Target, the GTP-binding protein LepA from Bacteroidota (possibly a single domain of it): MTTYIAQFTAKHQILQVEQNSIFIWRQESGAIDTSLLEDKIKRESALHFYELVAGEDYDINQEDILVTIEKTQAFSG

Starting design, an 87-residue minibinder: RNWLALRPKVKIIPLPDGKTTKFIFDLYDENDKRVLIIEIIARRSGDDYFMFVDVYFLDDEEPDYEQIKEIATRLVIQIYNYLEANQ

This is the structural model for those sequences.
């Protein structure tokens, strides 16, 4: 098991808000599944955006989130 | 300025949902002047962590954004280690 970090930007296309943030996960050393990573980031970013604006319907609107993964790296923890 | 040499002091605020903790870092220069606040909201989702980072500049000096990104990354790693040790 290796700990990985991803620096990403998530933008909500309707709310026009943007967040630069970091996702941390563990997996076996090897290839990173970018599609799975983007899906996880979209889900959690939707929750965060709607909590910031007091919205309660953000889980349904993952399709409104554009995710850019800027850098990934492994580190020993 | 060497932004990487700023000294952080942390306040740790667990939220009632049991999976989210807010970390507020006040960062100080060599004269004990607060120049930067980094707020990190850490949310556990299964075995994963999401770290939502907000940065507030308190000084007139132009930020070195690459150094600030590195500070944020180091703090996120410290938060991860803290949360893993206190699970």
């Amino acid at each position: 098991m290796t700990t990985y970090i991803a620096q990403f930007t998530a933008k909500h296309q309707i709310l026009q808000v943007e967040q630069n943030s970091i996702f941390i996960w563990r997996q076996e050393s090897g290839a990173i599944d970018t599609s799975l990573l983007e899906d996880k980031i979209k889900r959690e970013s939707a929750l965060h955006f709607y909590e910031l604006v007091a919205g309660e319907d953000y889980d349904i609107n993952q399709e409104d989130i554009l995710v850019t993964i800027e850098k990934t790296q492994a580190f020993s923890g | 300025r060497n932004w990487l040499a700023l000294r952080p002091k942390v306040k740790i605020i667990p939220l009632p949902d049991g999976k989210t903790t807010k970390f507020i870092f006040d960062l100080y220069d060599e004269n004990d002047k607060r120049v930067l606040i980094i707020e990190i909201i850490a949310r556990r989702s299964g075995d994963d962590y999401f770290m939502f980072v907000d940065v507030y500049f308190l000084d007139d000096e132009e930020p070195d954004y690459e150094q600030i990104k590195e500070i944020a990354t180091r703090l996120v790693i410290q938060i991860y280690n803290y949360l893993e040790a206190n699970q």

The site combines a target strand carrying Ile22, Phe23 and Ile24 with a helix presenting Lys40, Glu44 and His48. The binder's fourth strand pairs with that strand, its third strand reaches the helix, and its own helix lies across the target's sheet.

All structures and changes in binding here are computed predictions, unconfirmed by measurement. Each step is compared with the baseline, the best design so far.

Does V76L, in the binder's helix, leave the target more firmly bound?

Result: No, less firmly, by prediction. Val76 rests against the target's Ile22 and Ile24, while leucine keeps only Ile22. Binder Met51 also loses Ile22, although contacts appear elsewhere. The longer side chain may fit poorly between helix and sheet, and valine stays.

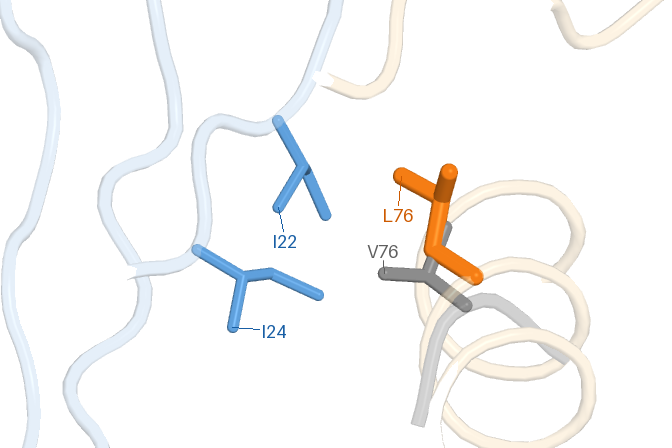
V76L, with the old side chain in gray, the new one in orange, and target Ile22 and Ile24 in blue. Only one of the repeated predictions is pictured each time, with dashes for its possible hydrogen bonds; a bond that most other predictions lack is treated as absent in the text.

If T73I were the only change, would binding remain the same?

Result: Yes, it is predicted to stay about level. This helix position gives up its hydrogen bond to target Gln7, and isoleucine only grazes Gln7 and Ile22. New packing between binder Ile77 and target Ile5 may compensate. The baseline stands.

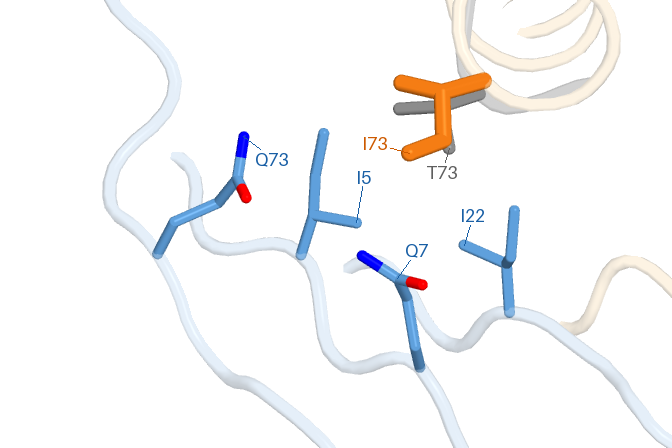
T73I beside target Ile5, Gln7 and Ile22.

Does I41V/A72Q compromise binding?

Result: It doesn't; it strengthens predicted binding, and both replacements join the baseline. Ile41, on the third strand, and Ala72, in the helix, only brush the target, and neither successor makes a steady contact here. Elsewhere, binder Val53 gains a backbone hydrogen bond with target Asn20, binder Arg43 bonds to target Glu44's backbone, and binder Phe52 meets target Gln19. The binder may be seating better, but neither replacement can be credited alone.

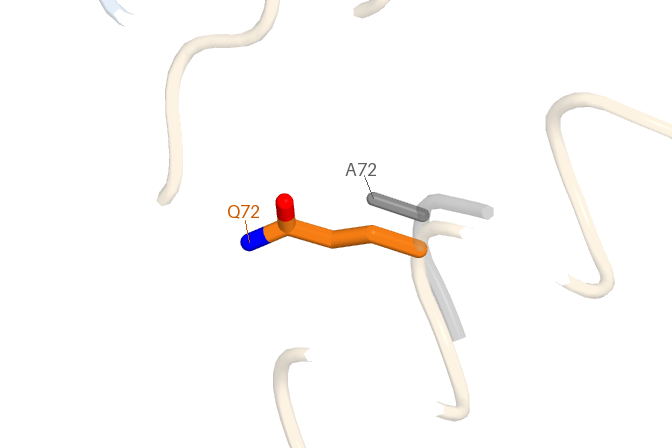
A72Q, with no target residue near enough to draw.

Is the target held more firmly with V76A?

Result: Yes, more firmly in the model, so alanine is carried forward. It keeps target Ile22 and loses Ile24, as leucine does, which suggests that size is what separates them. A small side chain may let the helix settle closer: binder Val53 now lies against target Asn20 and Ile22, and the backbone of binder Lys69 bonds to target Gln7.

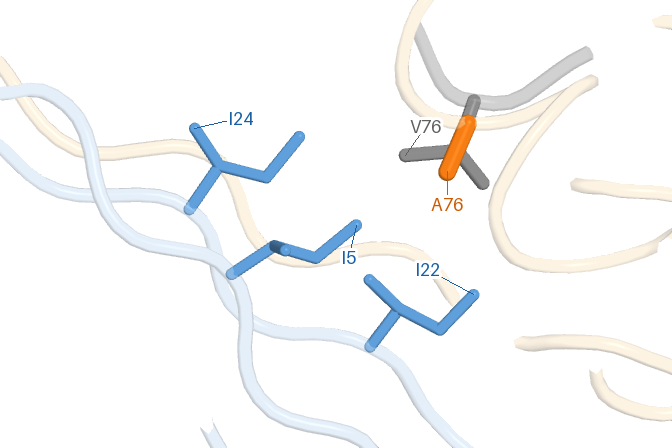
V76A with target Ile5, Ile22 and Ile24.

Would binding remain the same with D54N alone?

Result: Yes, the prediction hardly moves. Aspartate and asparagine both hydrogen-bond from the fourth strand to target Gln19, so the charge seems unnecessary. Asp54 stays.

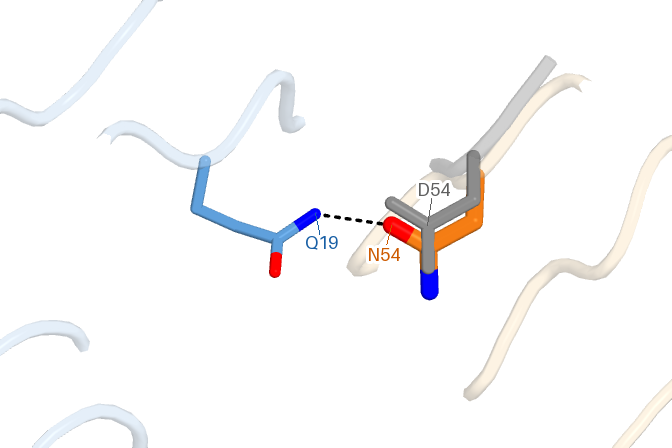
D54N next to target Gln19.

Does K69Y, in the helix, weaken binding?

Result: No, predicted binding is intact. Tyrosine gives up the salt bridge to target Glu70 but keeps the hydrogen bond to Gln7, which comes from the binder's backbone. The bridge appears dispensable, though the baseline keeps lysine.

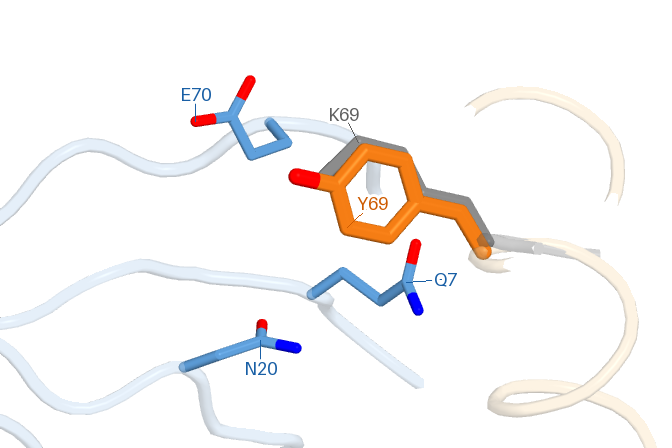
K69Y among target Gln7, Asn20 and Glu70.

Does V53Y, on the fourth strand, give a firmer hold than the baseline?

Result: No, the computed hold is looser, and Val53 stays. Backbone hydrogen bonds to target Gln19 and Asn20 survive, but packing against Asn20 disappears. Binder Met51 also loses target Ile22, and binder Gln72 loses a bond it now makes to target Asn20. Despite new contacts elsewhere, the ring probably crowds a patch that suits compact valine.

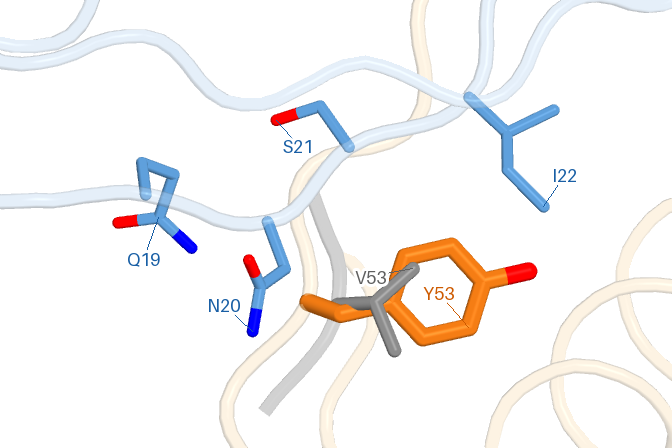
V53Y alongside target Gln19, Asn20, Ser21 and Ile22.

If D54Y were the only difference, would binding be unchanged?

Result: Yes, it is expected to be much the same. Tyrosine retains the bond to target Gln19, leans against that residue and adds a bond to His48. These extra contacts bring no evident benefit, so it is not adopted.

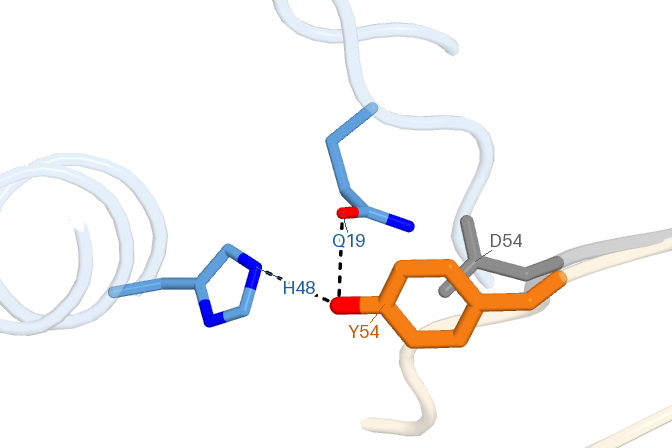
D54Y with target Gln19 and His48.

Does D48S, on the fourth strand, compromise binding?

Result: No, modelled binding holds up. Serine loses the salt bridge to target Lys40 while still touching Phe23 and Trp25, and binder Lys69 gains contacts with target Gln7 and Asn20. A small, neutral polar residue seems adequate. The baseline is unchanged.

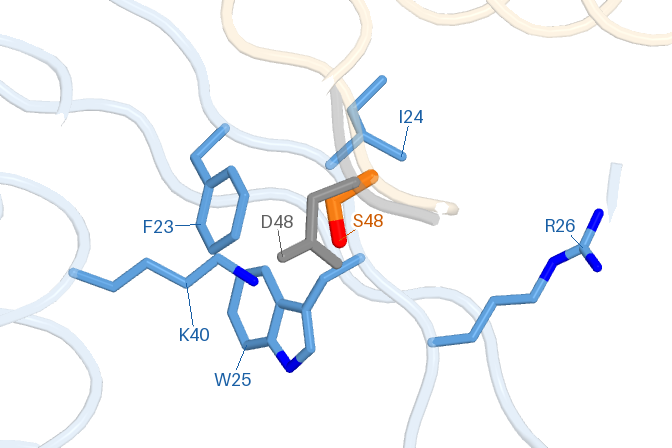
D48S near target Phe23, Trp25 and Lys40.

Does N81H leave the target more tightly bound?

Result: No, about as tightly, by prediction. Both residues reach from the helix to Gly77 at the target's chain end, and histidine adds a hydrogen bond to its backbone. A bond to a possibly mobile terminus may be worth little, and Asn81 remains.

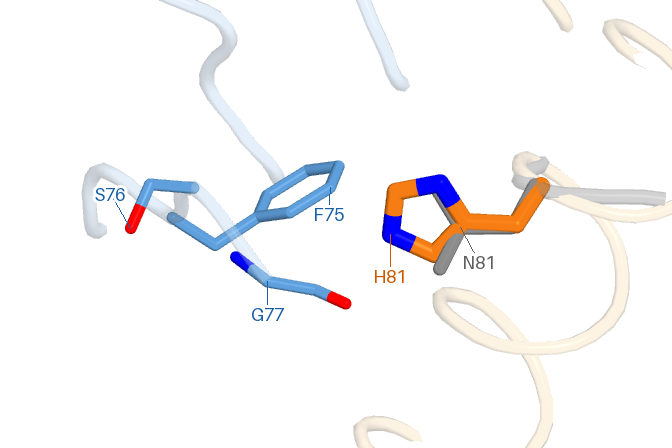
N81H beside target Phe75, Ser76 and Gly77.

Would binding stay the same with only Q72V?

Result: Yes, the computed outcome is similar. This helix position trades a hydrogen bond to target Asn20 for nonpolar contact with Ile22, while binder Val53 loses its packing against target Asn20. Gains and losses may cancel, and glutamine stays.

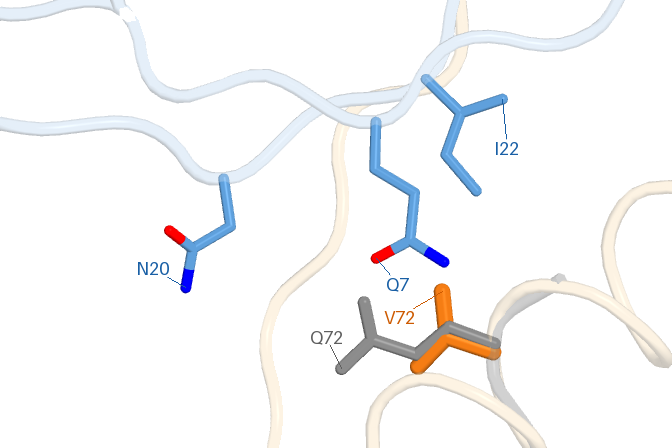
Q72V with target Gln7, Asn20 and Ile22.

Does F50Y/N81H harm binding?

Result: No, predicted binding is preserved. On the fourth strand, Tyr50 keeps phenylalanine's contacts with target Phe23, Lys40, Ile41 and Glu44 and adds a hydrogen bond to the Lys40 backbone. Binder His81 again bonds to target Gly77. The added bonds give no clear advantage, so neither replacement is kept.

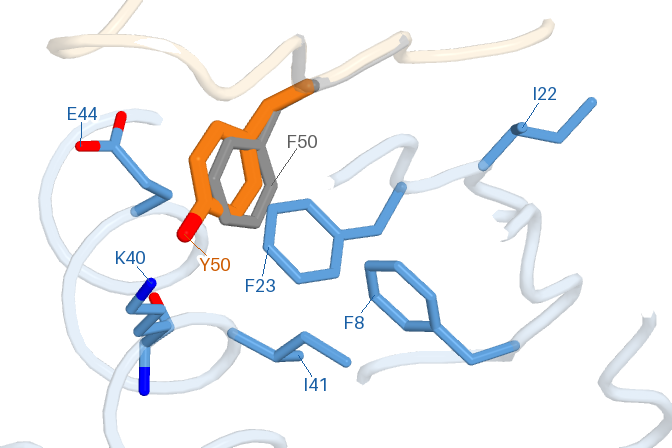
F50Y among target Phe23, Lys40, Ile41 and Glu44.

Is the target bound more firmly with M51L/I77W?

Result: No, about as firmly in the model. On the fourth strand, Leu51 preserves methionine's backbone bond to target Ile22 and its packing against Ile22 and Ile24. In the helix, Trp77 extends isoleucine's contact with target Phe75 to Ser76 and Gly77. These hydrophobic replacements are tolerated together, but the baseline stands.

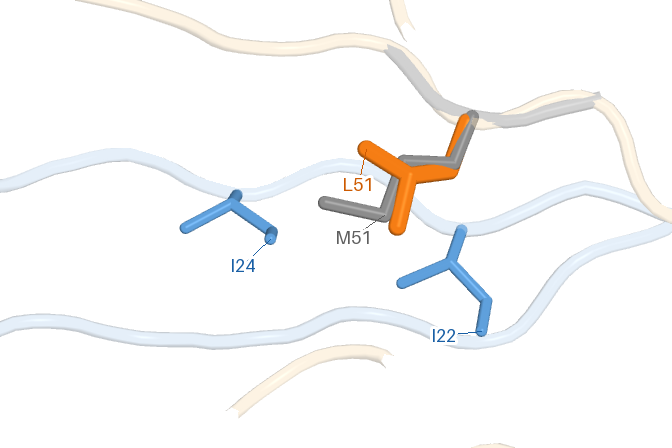
M51L with target Ile22 and Ile24.

If D48L were the only change, would binding remain the same?

Result: No, it is predicted to decrease, so Asp48 stays. Leucine keeps target Phe23 and Trp25 and loses the Lys40 salt bridge. Serine loses that bridge without penalty, so the likelier problem is a bulkier, nonpolar group near the target's charged lysine.

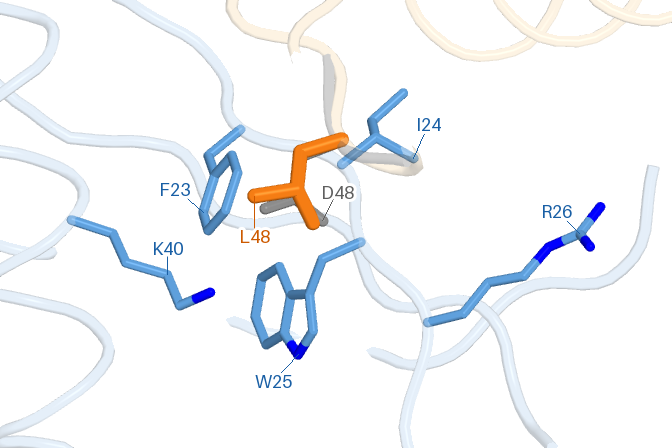
D48L near target Phe23, Trp25, Arg26 and Lys40.

Does N81Q compromise binding?

Result: No, computed binding is intact. The longer amide leaves target Gly77 and only skims Ser76, while binder Tyr80 picks up the Gly77 contact. This helix position again looks permissive, and asparagine is retained.

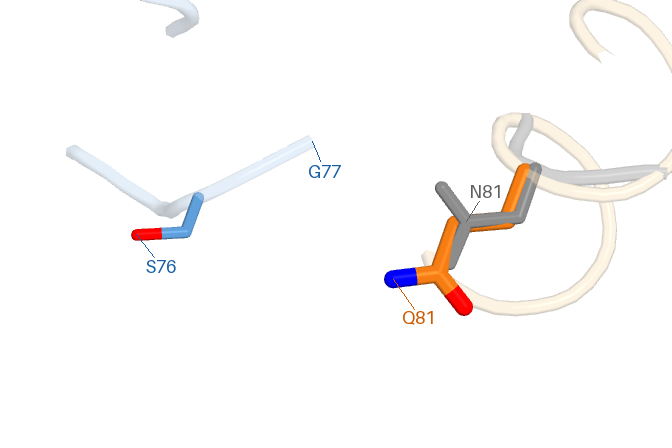
N81Q beside target Ser76 and Gly77.

Does K69H tighten the hold on the target?

Result: No, the predicted hold is about equal. Like tyrosine, histidine keeps the backbone bond to target Gln7 and drops the Glu70 salt bridge, again suggesting that this side chain matters little. Lys69 stays.

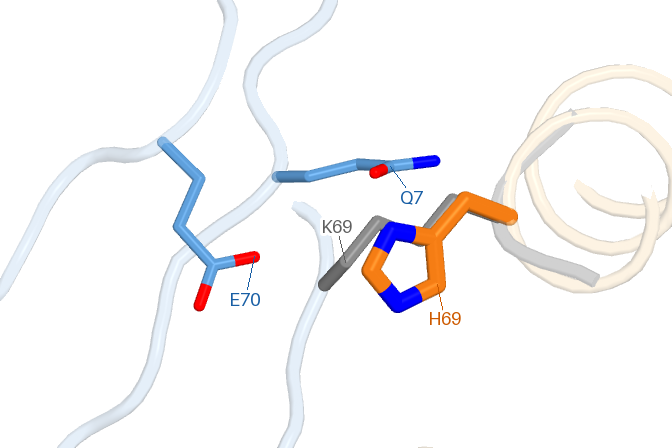
K69H with target Gln7 and Glu70.

Would binding remain the same with F52P, on the fourth strand?

Result: No, it is predicted to increase, and proline enters the baseline. It touches target Gln19 and His48 just as phenylalanine does, but its surroundings change. Binder Phe50 shifts from target Lys40 and Ile41 to Ser45 and His48, binder Tyr65 bonds to target Glu70, and binder Val53 loses packing against target Asn20. Proline often disrupts strands, but here its neighbours supply the backbone bonds to the target, and its small ring may free room for binder Phe50.

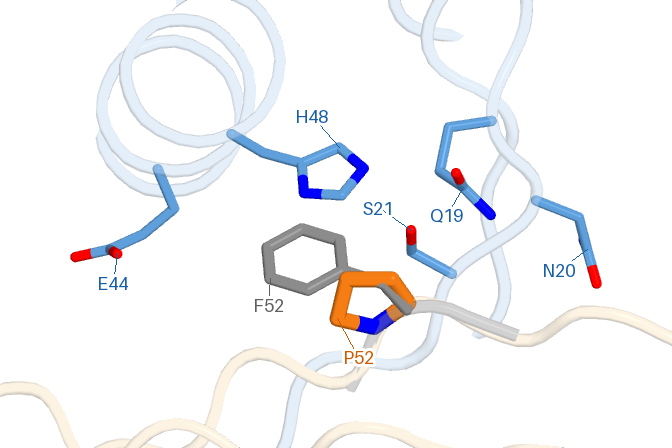
F52P among target Gln19, Ser21, Glu44 and His48.

The best design overall carries I41V/F52P/A72Q/V76A and is predicted to bind far better than the start: RNWLALRPKVKIIPLPDGKTTKFIFDLYDENDKRVLIIEIVARRSGDDYFMPVDVYFLDDEEPDYEQIKEIQTRLAIQIYNYLEANQ

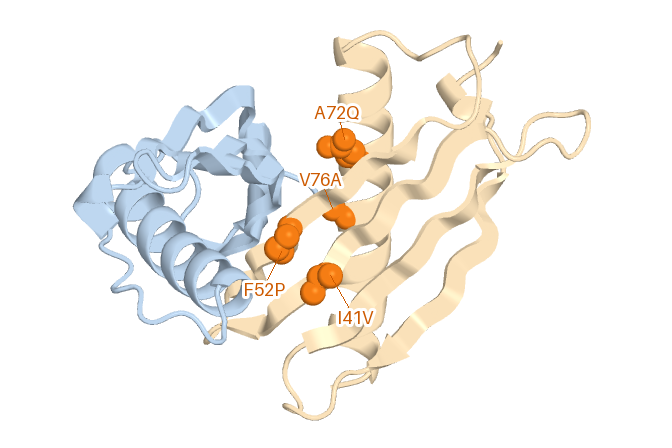
The final complex, with the target in pale blue, the binder in pale orange, and side chains that differ from the start as orange spheres.

The predictions favor a binder that extends this target's sheet, with binder Tyr49, Met51 and Val53 making backbone bonds to target Ile24, Ile22 and Asn20. In the best design, an aromatic residue at binder position 50 fits between the target's strand and helix, while hydrophobic residues at 51, 77 and 80 cover target Ile22, Ile24 and Phe75. Binder Arg43 pairs with target Glu44 and Glu51, and binder Glu84 with target Arg26, though no step tests these bridges.

Close to the paired strands, the predictions favor compact side chains: proline at binder position 52, valine at 53 and alanine at 76. Position 48 does best small and polar, while 54, 69, 72, 73 and 81 tolerate the replacements tried. The choices to avoid are leucine at 48 or 76 and tyrosine at 53, and extra hydrogen bonds from 50, 54 or 81 are expected to add little.